Sequence variants of a nanobody against a mycobacterial HEPN domain protein

The target was a HEPN domain-containing protein from Mycobacteriaceae, represented by a sequence that may cover only one domain: MPQAWKPGRETIADLIERRHLERISGDAANGTYLGREATQRLSGARAALEADPAGAFALAYDALRQAVTALLVQQGLRPRSEGGHIAIVEAVQAQFGDAFGPLNSMRRVRNQLEYPRNPSDLDIDRSDAQAAIDTAQRLIEAAERLMPELGMWRPD

Its binding site combined helical surfaces with an aspartate-rich loop. The binder was a nanobody (VHH) of 125 residues, with this starting sequence: QVQLQESGGGLVQAGGSLRLSCAASGRVSSIQVGGWYRQAPGKEREFVATINRGGRTNYADSVKGRFTISRDNAKNTVYLQMNSLKPEDTAVYYCAADLYLELVRARSEEIFDYWGQGTQVTVSS

This is the structural model for those sequences.
Amino acid sequence: MPQAWKPGRETIADLIERRHLERISGDAANGTYLGREATQRLSGARAALEADPAGAFALAYDALRQAVTALLVQQGLRPRSEGGHIAIVEAVQAQFGDAFGPLNSMRRVRNQLEYPRNPSDLDIDRSDAQAAIDTAQRLIEAAERLMPELGMWRPD
Amino acid sequence: QVQLQESGGGLVQAGGSLRLSCAASGRVSSIQVGGWYRQAPGKEREFVATINRGGRTNYADSVKGRFTISRDNAKNTVYLQMNSLKPEDTAVYYCAADLYLELVRARSEEIFDYWGQGTQVTVSS
């Protein structure tokens, strides 16, 4: 039986007050669509692996981000475009602790791939991209197991 | 919280050896990637070596053959054995760790969540 998730309530309330998260309800508060998109995105990462390991890494990050966003949306919490990626990390850390710790690590690497200081300082090869894919798969499965336990978020 | 603590730095004559240690403490289940970086006076911090949980390593060209990175997974500790030291190796050496990803080729400082405070290595001629 889904229940309101209690850990992190003050942090979630603060993110809503700062308009980094918004509350949604009804049919929109259903994360299952994002969970399916996460699985599709990860398949895309695998398909890109040989030709574009850096692209595969970015797709693996996007897949994991969508899966954890599904956990928030299931609770009626939708990230706003301002600060969206960091708001997701903050919310997930507050609610689930280190269970999804790789999310922020992957976000930092993905940011370096988009805004490199020196191309030679960050060199994602096939092995690194595969490790990111394997990590994303494991955590997407963890998110799927958690989804049935999540009800609408409440301030108290 | 996780904290990293370096040890083993000091003063040594050219041609000598030092062994640096980096112990992780706090809420640590496993170091996925450990690394060493160094910063000489007036220079930018530079990559020295990384090692993943499986023991795969990556080295800067300037230290290949002289430095060996290793790890003890049971102790959550990463080591840097530095042999045939040169005055150019004089720097503050920093330990870095990521607890979540096993990136092998990454050299960017930004992949690491955790950093030690640094230990001075001084190589006199």
């Amino acid at each position: 039986m889904p229940q309101a998730w209690k850990p992190g309530r003050e942090t979630i309330a603060d993110l809503i007050e700062r308009r980094h998260l918004e509350r949604i309800s009804g049919d929109a508060a259903n994360g299952t669509y994002l969970g399916r998109e996460a699985t599709q995105r990860l398949s895309g990462a695998r398909a890109a692996l040989e030709a574009d390991p850096a692209g595969a890494f970015a797709l693996a990050y996007d897949a994991l981000r969508q899966a954890v966003t599904a956990l928030l949306v299931q609770q009626g919490l939708r990230p706003r475009s301002e600060g969206g990626h960091i708001a997701i990390v903050e919310a997930v850390q507050a609610q689930f602790g280190d269970a999804f710790g790789p999310l922020n690590s992957m976000r930092r690497v993905r940011n370096q791939l988009e805004y490199p200081r020196n191309p030679s300082d960050l060199d994602i090869d096939r092995s690194d991209a595969q490790a990111a894919i394997d990590t994303a798969q494991r955590l997407i499965e963890a998110a799927e197991r958690l989804m049935p336990e999540l009800g609408m978020w409440r301030p108290d | 919280q996780v904290q990293l603590q370096e040890s083993g730095g000091g003063l040594v004559q050219a041609g000598g050896s030092l062994r640096l240690s980096c112990a992780a403490s706090g809420r640590v289940s496993s170091i996925q990637v450990g690394g060493w970086y160094r910063q000489a006076p007036g220079k930018e911090r530079e990559f020295v070596a990384t090692i993943n949980r499986g023991g795969r390593t990556n080295y800067a060209d300037s230290v290949k053959g002289r430095f060996t990175i290793s790890r003890d997974n049971a102790k959550n500790t990463v080591y840097l054995q530095m042999n045939s030291l040169k005055p150019e190796d004089t720097a503050v050496y920093y330990c870095a760790a990521d607890l979540y990803l096993e990136l092998v080729r990454a050299r960017s400082e930004e992949i690491f969540d955790y950093w030690g405070q640094g230990t001075q290595v001084t190589v006199s001629s």

Residues were numbered sequentially along each chain, not by an antibody convention. All structures and binding outcomes described here came from computational prediction, and none was measured.

The starting nanobody engaged the site mainly through its third complementarity-determining region (CDR3). Its Tyr100 lay against target Gly101 and Pro102, its Leu101 against Ser105 and Met106, and its Leu103 and Ile111 against Val109. Salt bridges joined binder Arg105 to target Asp123 and binder Asp113 to target Arg108. Each mutant was made from, and compared with, the best design at that point, termed the parent sequence.

The first mutant, Y100D/E110N in CDR3, was a poorer predicted binder than the parent sequence and was set aside. Binder Tyr100 had covered target Gly101 and Pro102, while Glu110 had made a backbone hydrogen bond with target Arg108 and a hydrogen bond to Gln112. The mutant could not be placed reliably on the target, and the paired edits did not show which was responsible.

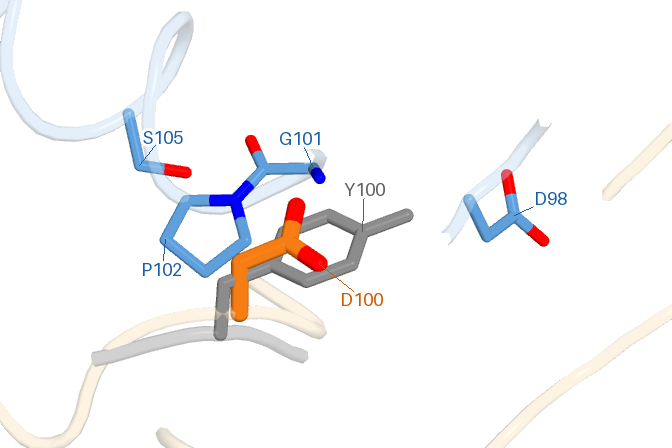
The Y100D edit, with the old side chain in gray, the new one in orange and target Asp98, Gly101, Pro102 and Ser105 in blue. Here and below, any dashes link polar atoms that lie close in one sampled model; the text counts only contacts that most of the models share.

L103Q, also in CDR3, left predicted binding essentially unchanged. The leucine had rested against target Phe57, Val109 and Asp128, whereas the polar glutamine lay against Ala131. The original hydrophobic contacts therefore seemed dispensable, although the parent sequence kept its leucine.

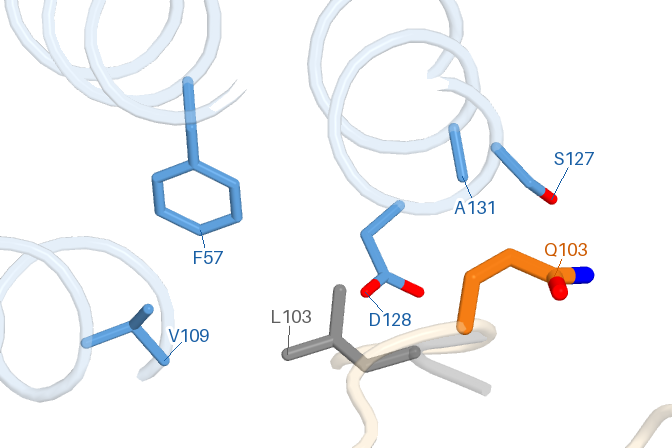
The L103Q edit with target Phe57, Val109, Asp128 and Ala131.

The CDR3 mutant S108H was predicted to bind about as well as the parent sequence. Serine had only grazed target Gln112 and Asp121. The larger histidine packed against these residues and Arg117, and hydrogen-bonded to Gln112 and Arg117. A richer set of contacts thus brought no evident advantage, and the edit was not kept.

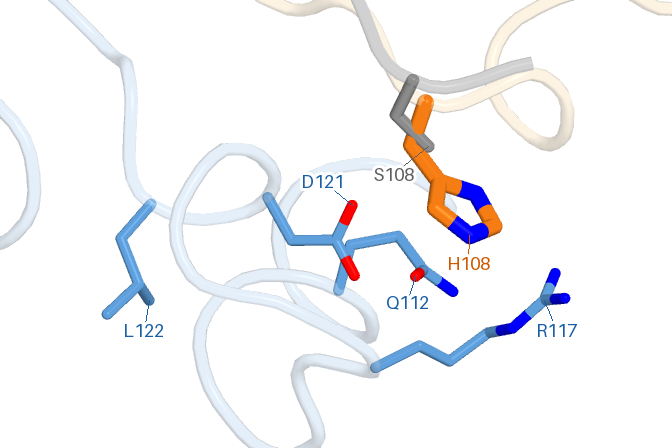
The S108H edit with target Gln112, Arg117, Asp121 and Leu122.

E110N alone made no appreciable difference to predicted binding and was not retained. The shorter, neutral asparagine gave up the hydrogen bonds to target Arg108 and Gln112 and made only glancing contact. This tolerance pointed to Y100D as the likelier cause of the first mutant's decline.

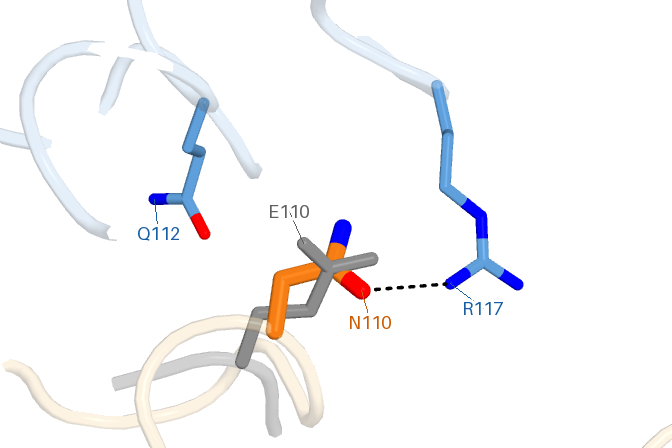
The E110N edit with target Gln112 and Arg117.

With Y100Q/R105V, both in CDR3, predicted binding was reduced, and the parent sequence stood. The edits removed the ring that lay on target Gly101 and Pro102, together with the positive charge that paired with target Asp123. Either loss could have mattered, and no dependable model of the new complex was obtained.

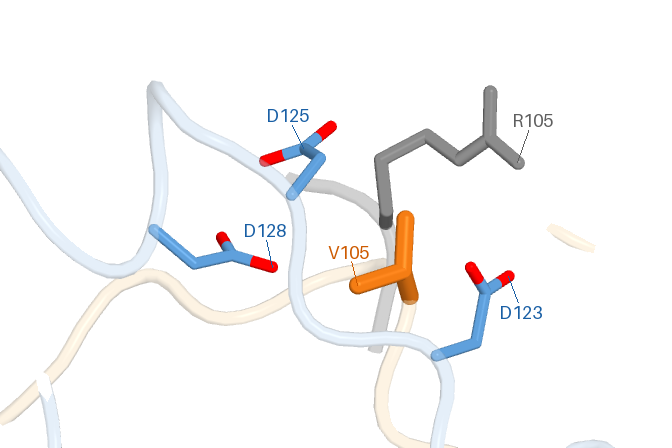
The R105V edit with target Asp123, Asp125 and Asp128.

The single mutant Y100A was predicted to bind more weakly and was discarded. Its position on the target was uncertain, but the result isolated the contribution of binder Tyr100. Glycine and proline offer a shallow surface on which a flat ring can lie, and the methyl group of alanine was probably too small to cover target Gly101 and Pro102.

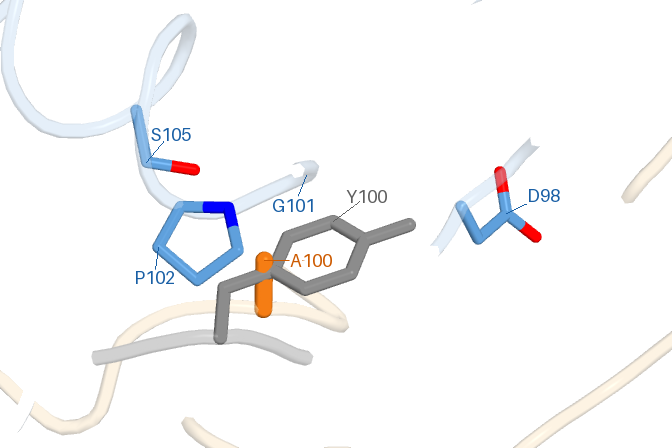
The Y100A edit with target Asp98, Gly101, Pro102 and Ser105.

Y100A/L103Y was a poorer predicted binder as well, and was not carried forward. A tyrosine at the position that had contacted target Phe57, Val109 and Asp128 did not make up for the ring removed from binder position 100. With no well-defined bound arrangement, the effect of L103Y itself remained unknown.

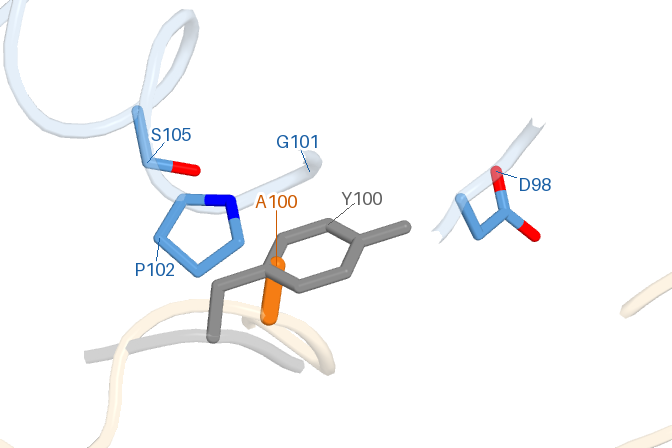
The Y100A edit of Y100A/L103Y, with target Asp98, Gly101, Pro102 and Ser105.

The CDR3 mutant E102A/D113S was predicted to bind more tightly and became the parent sequence. Binder Glu102 had lightly touched target Asp128 and Ala131, and alanine still brushed Asp128. At binder position 113, the salt bridge to target Arg108 gave way to a hydrogen bond. Binder Ala106 also gained backbone hydrogen bonds with target Asp123 and Asp128. Removing a negative charge near Asp128 may have let CDR3 settle against this acidic surface, but neither edit was tested alone.

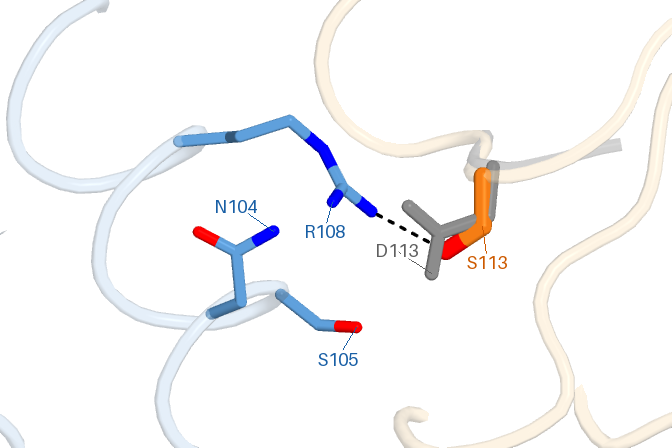
The D113S edit with target Asn104, Ser105 and Arg108.

For Y100H/L103I, predicted binding was comparable to that of the new parent sequence, which was retained. Like tyrosine, histidine lay on target Gly101 and Pro102 and hydrogen-bonded to target Asp98, supporting the inference that a flat ring was the useful feature. Isoleucine kept contact with target Val109 and Asp128 but not Phe57, and binder Ala106 lost its backbone hydrogen bond to Asp128.

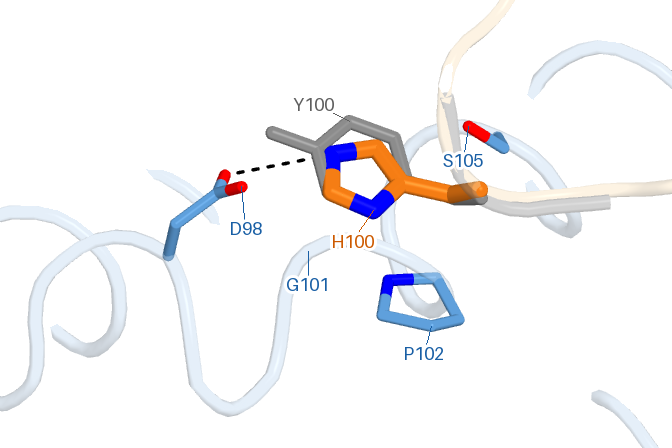
The Y100H edit with target Asp98, Gly101, Pro102 and Ser105.

V104R/S113E, in CDR3, gave a far better predicted binder and was adopted as the parent sequence. Arg104 preserved the backbone hydrogen bond that valine had made to target Asp128, packed against that residue and added a salt bridge to Asp125. Glu113 lay against target Arg108 in place of the serine's hydrogen bond. Binder Arg105 and Arg107 gained backbone-to-backbone hydrogen bonds with target Asp123 and Asp121, respectively. In exchange, binder Arg56 in CDR2 lost its links to target Asp125 and Ser127, and binder Asp98 lost a salt bridge to target Arg108. Both edits placed a charge beside its opposite on the target, a plausible source of the gain, although their shares could not be separated.

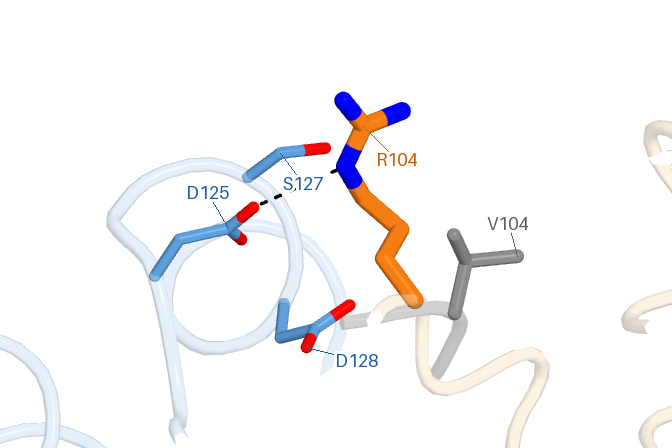
The V104R edit with target Asp125, Ser127 and Asp128.

Predicted binding stayed much the same with E110D, which was not kept. Aspartate maintained the glutamate's packing against target Gln112 and added a salt bridge to Arg117, while binder Ser108 ceased to pack against Gln112. As with asparagine earlier, position 110 appeared tolerant of a change in polar side chain.

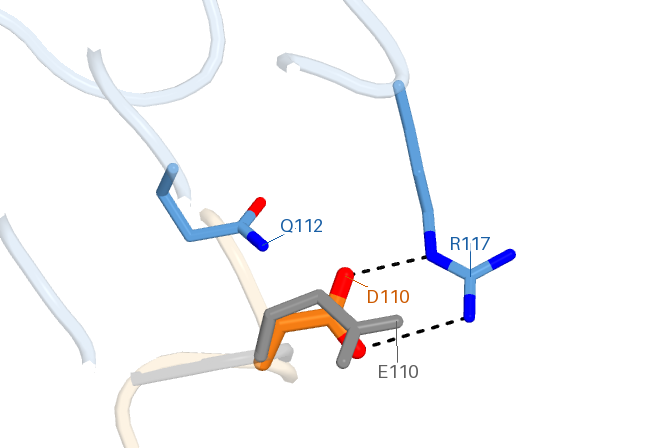
The E110D edit with target Gln112 and Arg117.

S108T was a similar predicted binder to the parent sequence, so serine remained. Threonine preserved the packing and backbone-to-backbone hydrogen bond with target Asp121 but lost the serine's contacts with Gln112. Those contacts apparently contributed little.

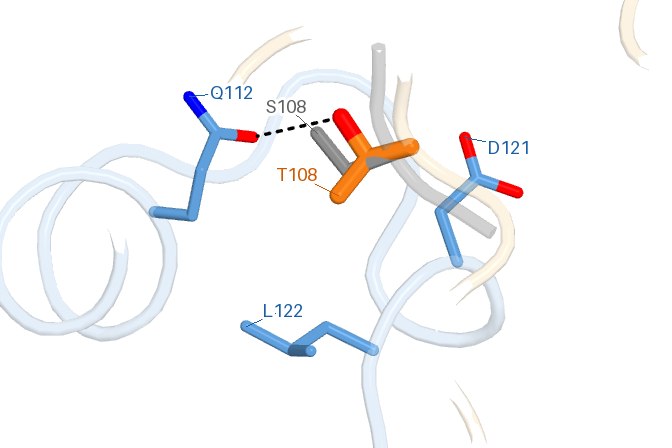
The S108T edit with target Gln112, Asp121 and Leu122.

V33L, in CDR1, improved predicted binding and entered the parent sequence. Neither valine nor leucine made persistent contact with the target, so direct contacts did not explain the result. Elsewhere, salt bridges appeared between binder Arg105 and target Asp125 and between binder Glu113 and target Arg108, while binder Leu101 lost contact with target Phe57. The larger side chain may have acted indirectly, by adjusting how CDR3 was supported.

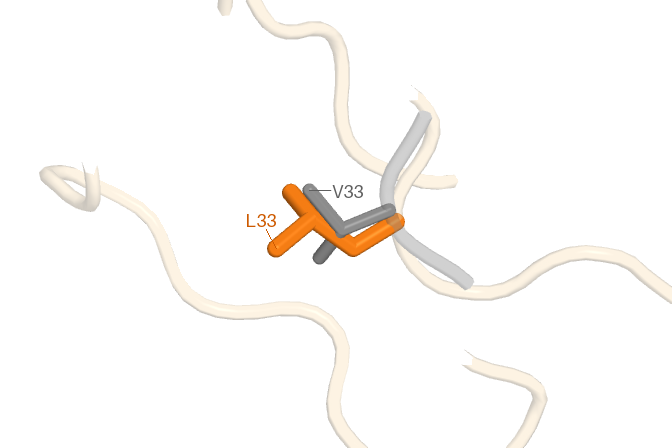
The V33L edit, with no target residue near enough to be drawn.

The CDR3 mutant L101Y was predicted to bind far more weakly and was rejected. Tyrosine kept the leucine's contacts with target Ser105 and Met106 and also reached Pro102 and Ala132, but binder Glu113 lost both its packing and its salt bridge with target Arg108. The ring may have been too bulky for this part of the helical surface, displacing other parts of CDR3.

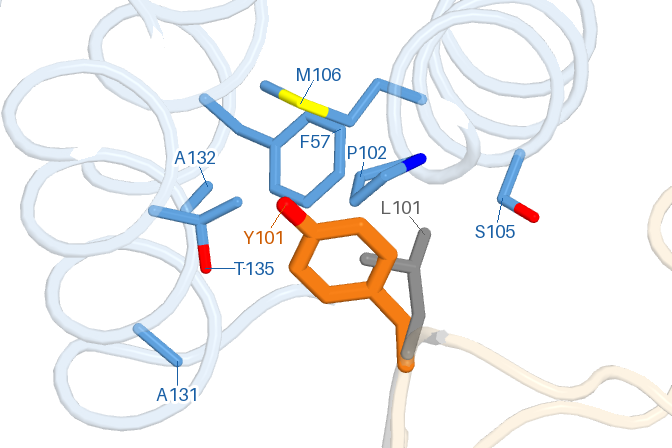
The L101Y edit with target Pro102, Ser105, Met106 and Ala132.

R105H had little effect on predicted binding and was not adopted. Arginine had formed salt bridges with target Asp123 and Asp125 and a backbone-to-backbone hydrogen bond with Asp123. Histidine packed against both aspartates and hydrogen-bonded to Asp125, suggesting that a polar partner could suffice here, at least with binder Arg104 alongside.

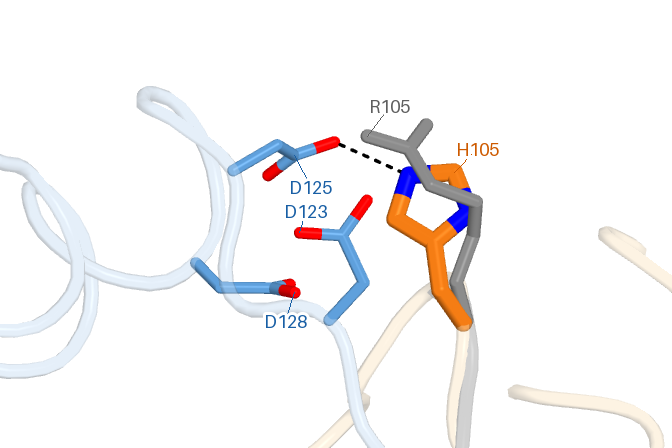
The R105H edit with target Asp123, Asp125 and Asp128.

Y100V/E113Y greatly reduced predicted binding, leaving the parent sequence in place. Valine touched target Pro102 and Ser105 but no longer covered Gly101, and tyrosine lay against target Arg108 without the glutamate's salt bridge. The loss of the ring at position 100 fitted earlier results, though the size of the decline could not be assigned to either edit.

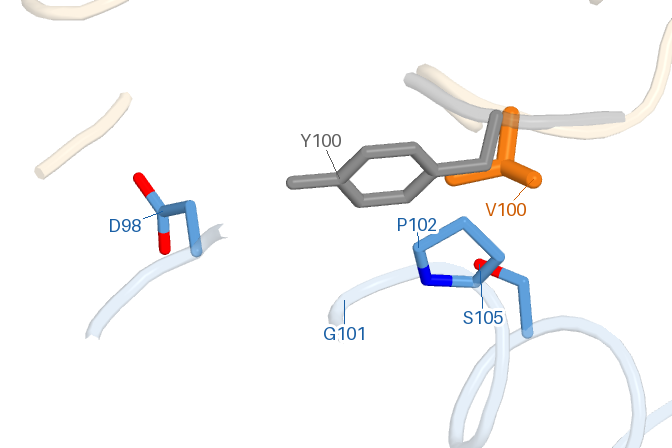
The Y100V edit with target Asp98, Gly101, Pro102 and Ser105.

The best design carried V33L/E102A/V104R/D113E relative to the start. It was a far better predicted binder than the starting nanobody, with a confidently modelled interface, and had this sequence: QVQLQESGGGLVQAGGSLRLSCAASGRVSSIQLGGWYRQAPGKEREFVATINRGGRTNYADSVKGRFTISRDNAKNTVYLQMNSLKPEDTAVYYCAADLYLALRRARSEEIFEYWGQGTQVTVSS

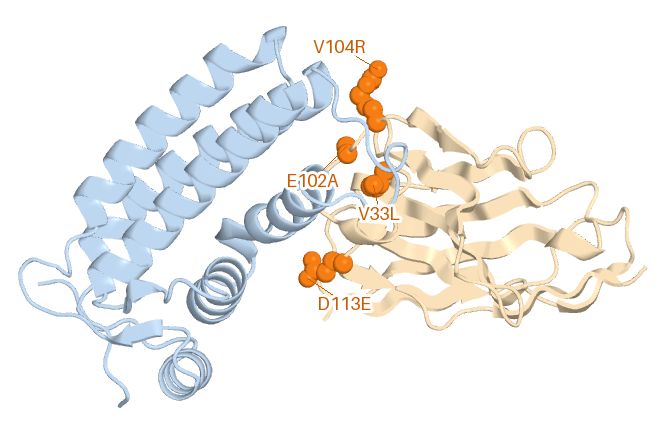
The whole final complex, with the target in pale blue, the binder in pale orange and side chains that differ from the start as orange spheres.

Overall, the predictions favored a CDR3 that matched the shape of the target's helices and the charges around them. Binder position 100 was best served by a flat ring, tyrosine or histidine, over target Gly101 and Pro102, and position 101 by leucine against Ser105 and Met106. Toward the acidic target stretch from Asp121 to Asp128, the favored binder had alanine at 102, arginine at 104 and arginine or histidine at 105, with backbone hydrogen bonds along the target loop. It also placed glutamate at 113 opposite target Arg108 and leucine at 33, outside the direct interface. The preferences at 102, 104 and 113 rested on paired edits.

Binder positions 103, 108 and 110 accepted several substitutions without benefit, even when contacts were added. The predictions disfavored a tyrosine at position 101 and every mutant that lacked a ring at position 100.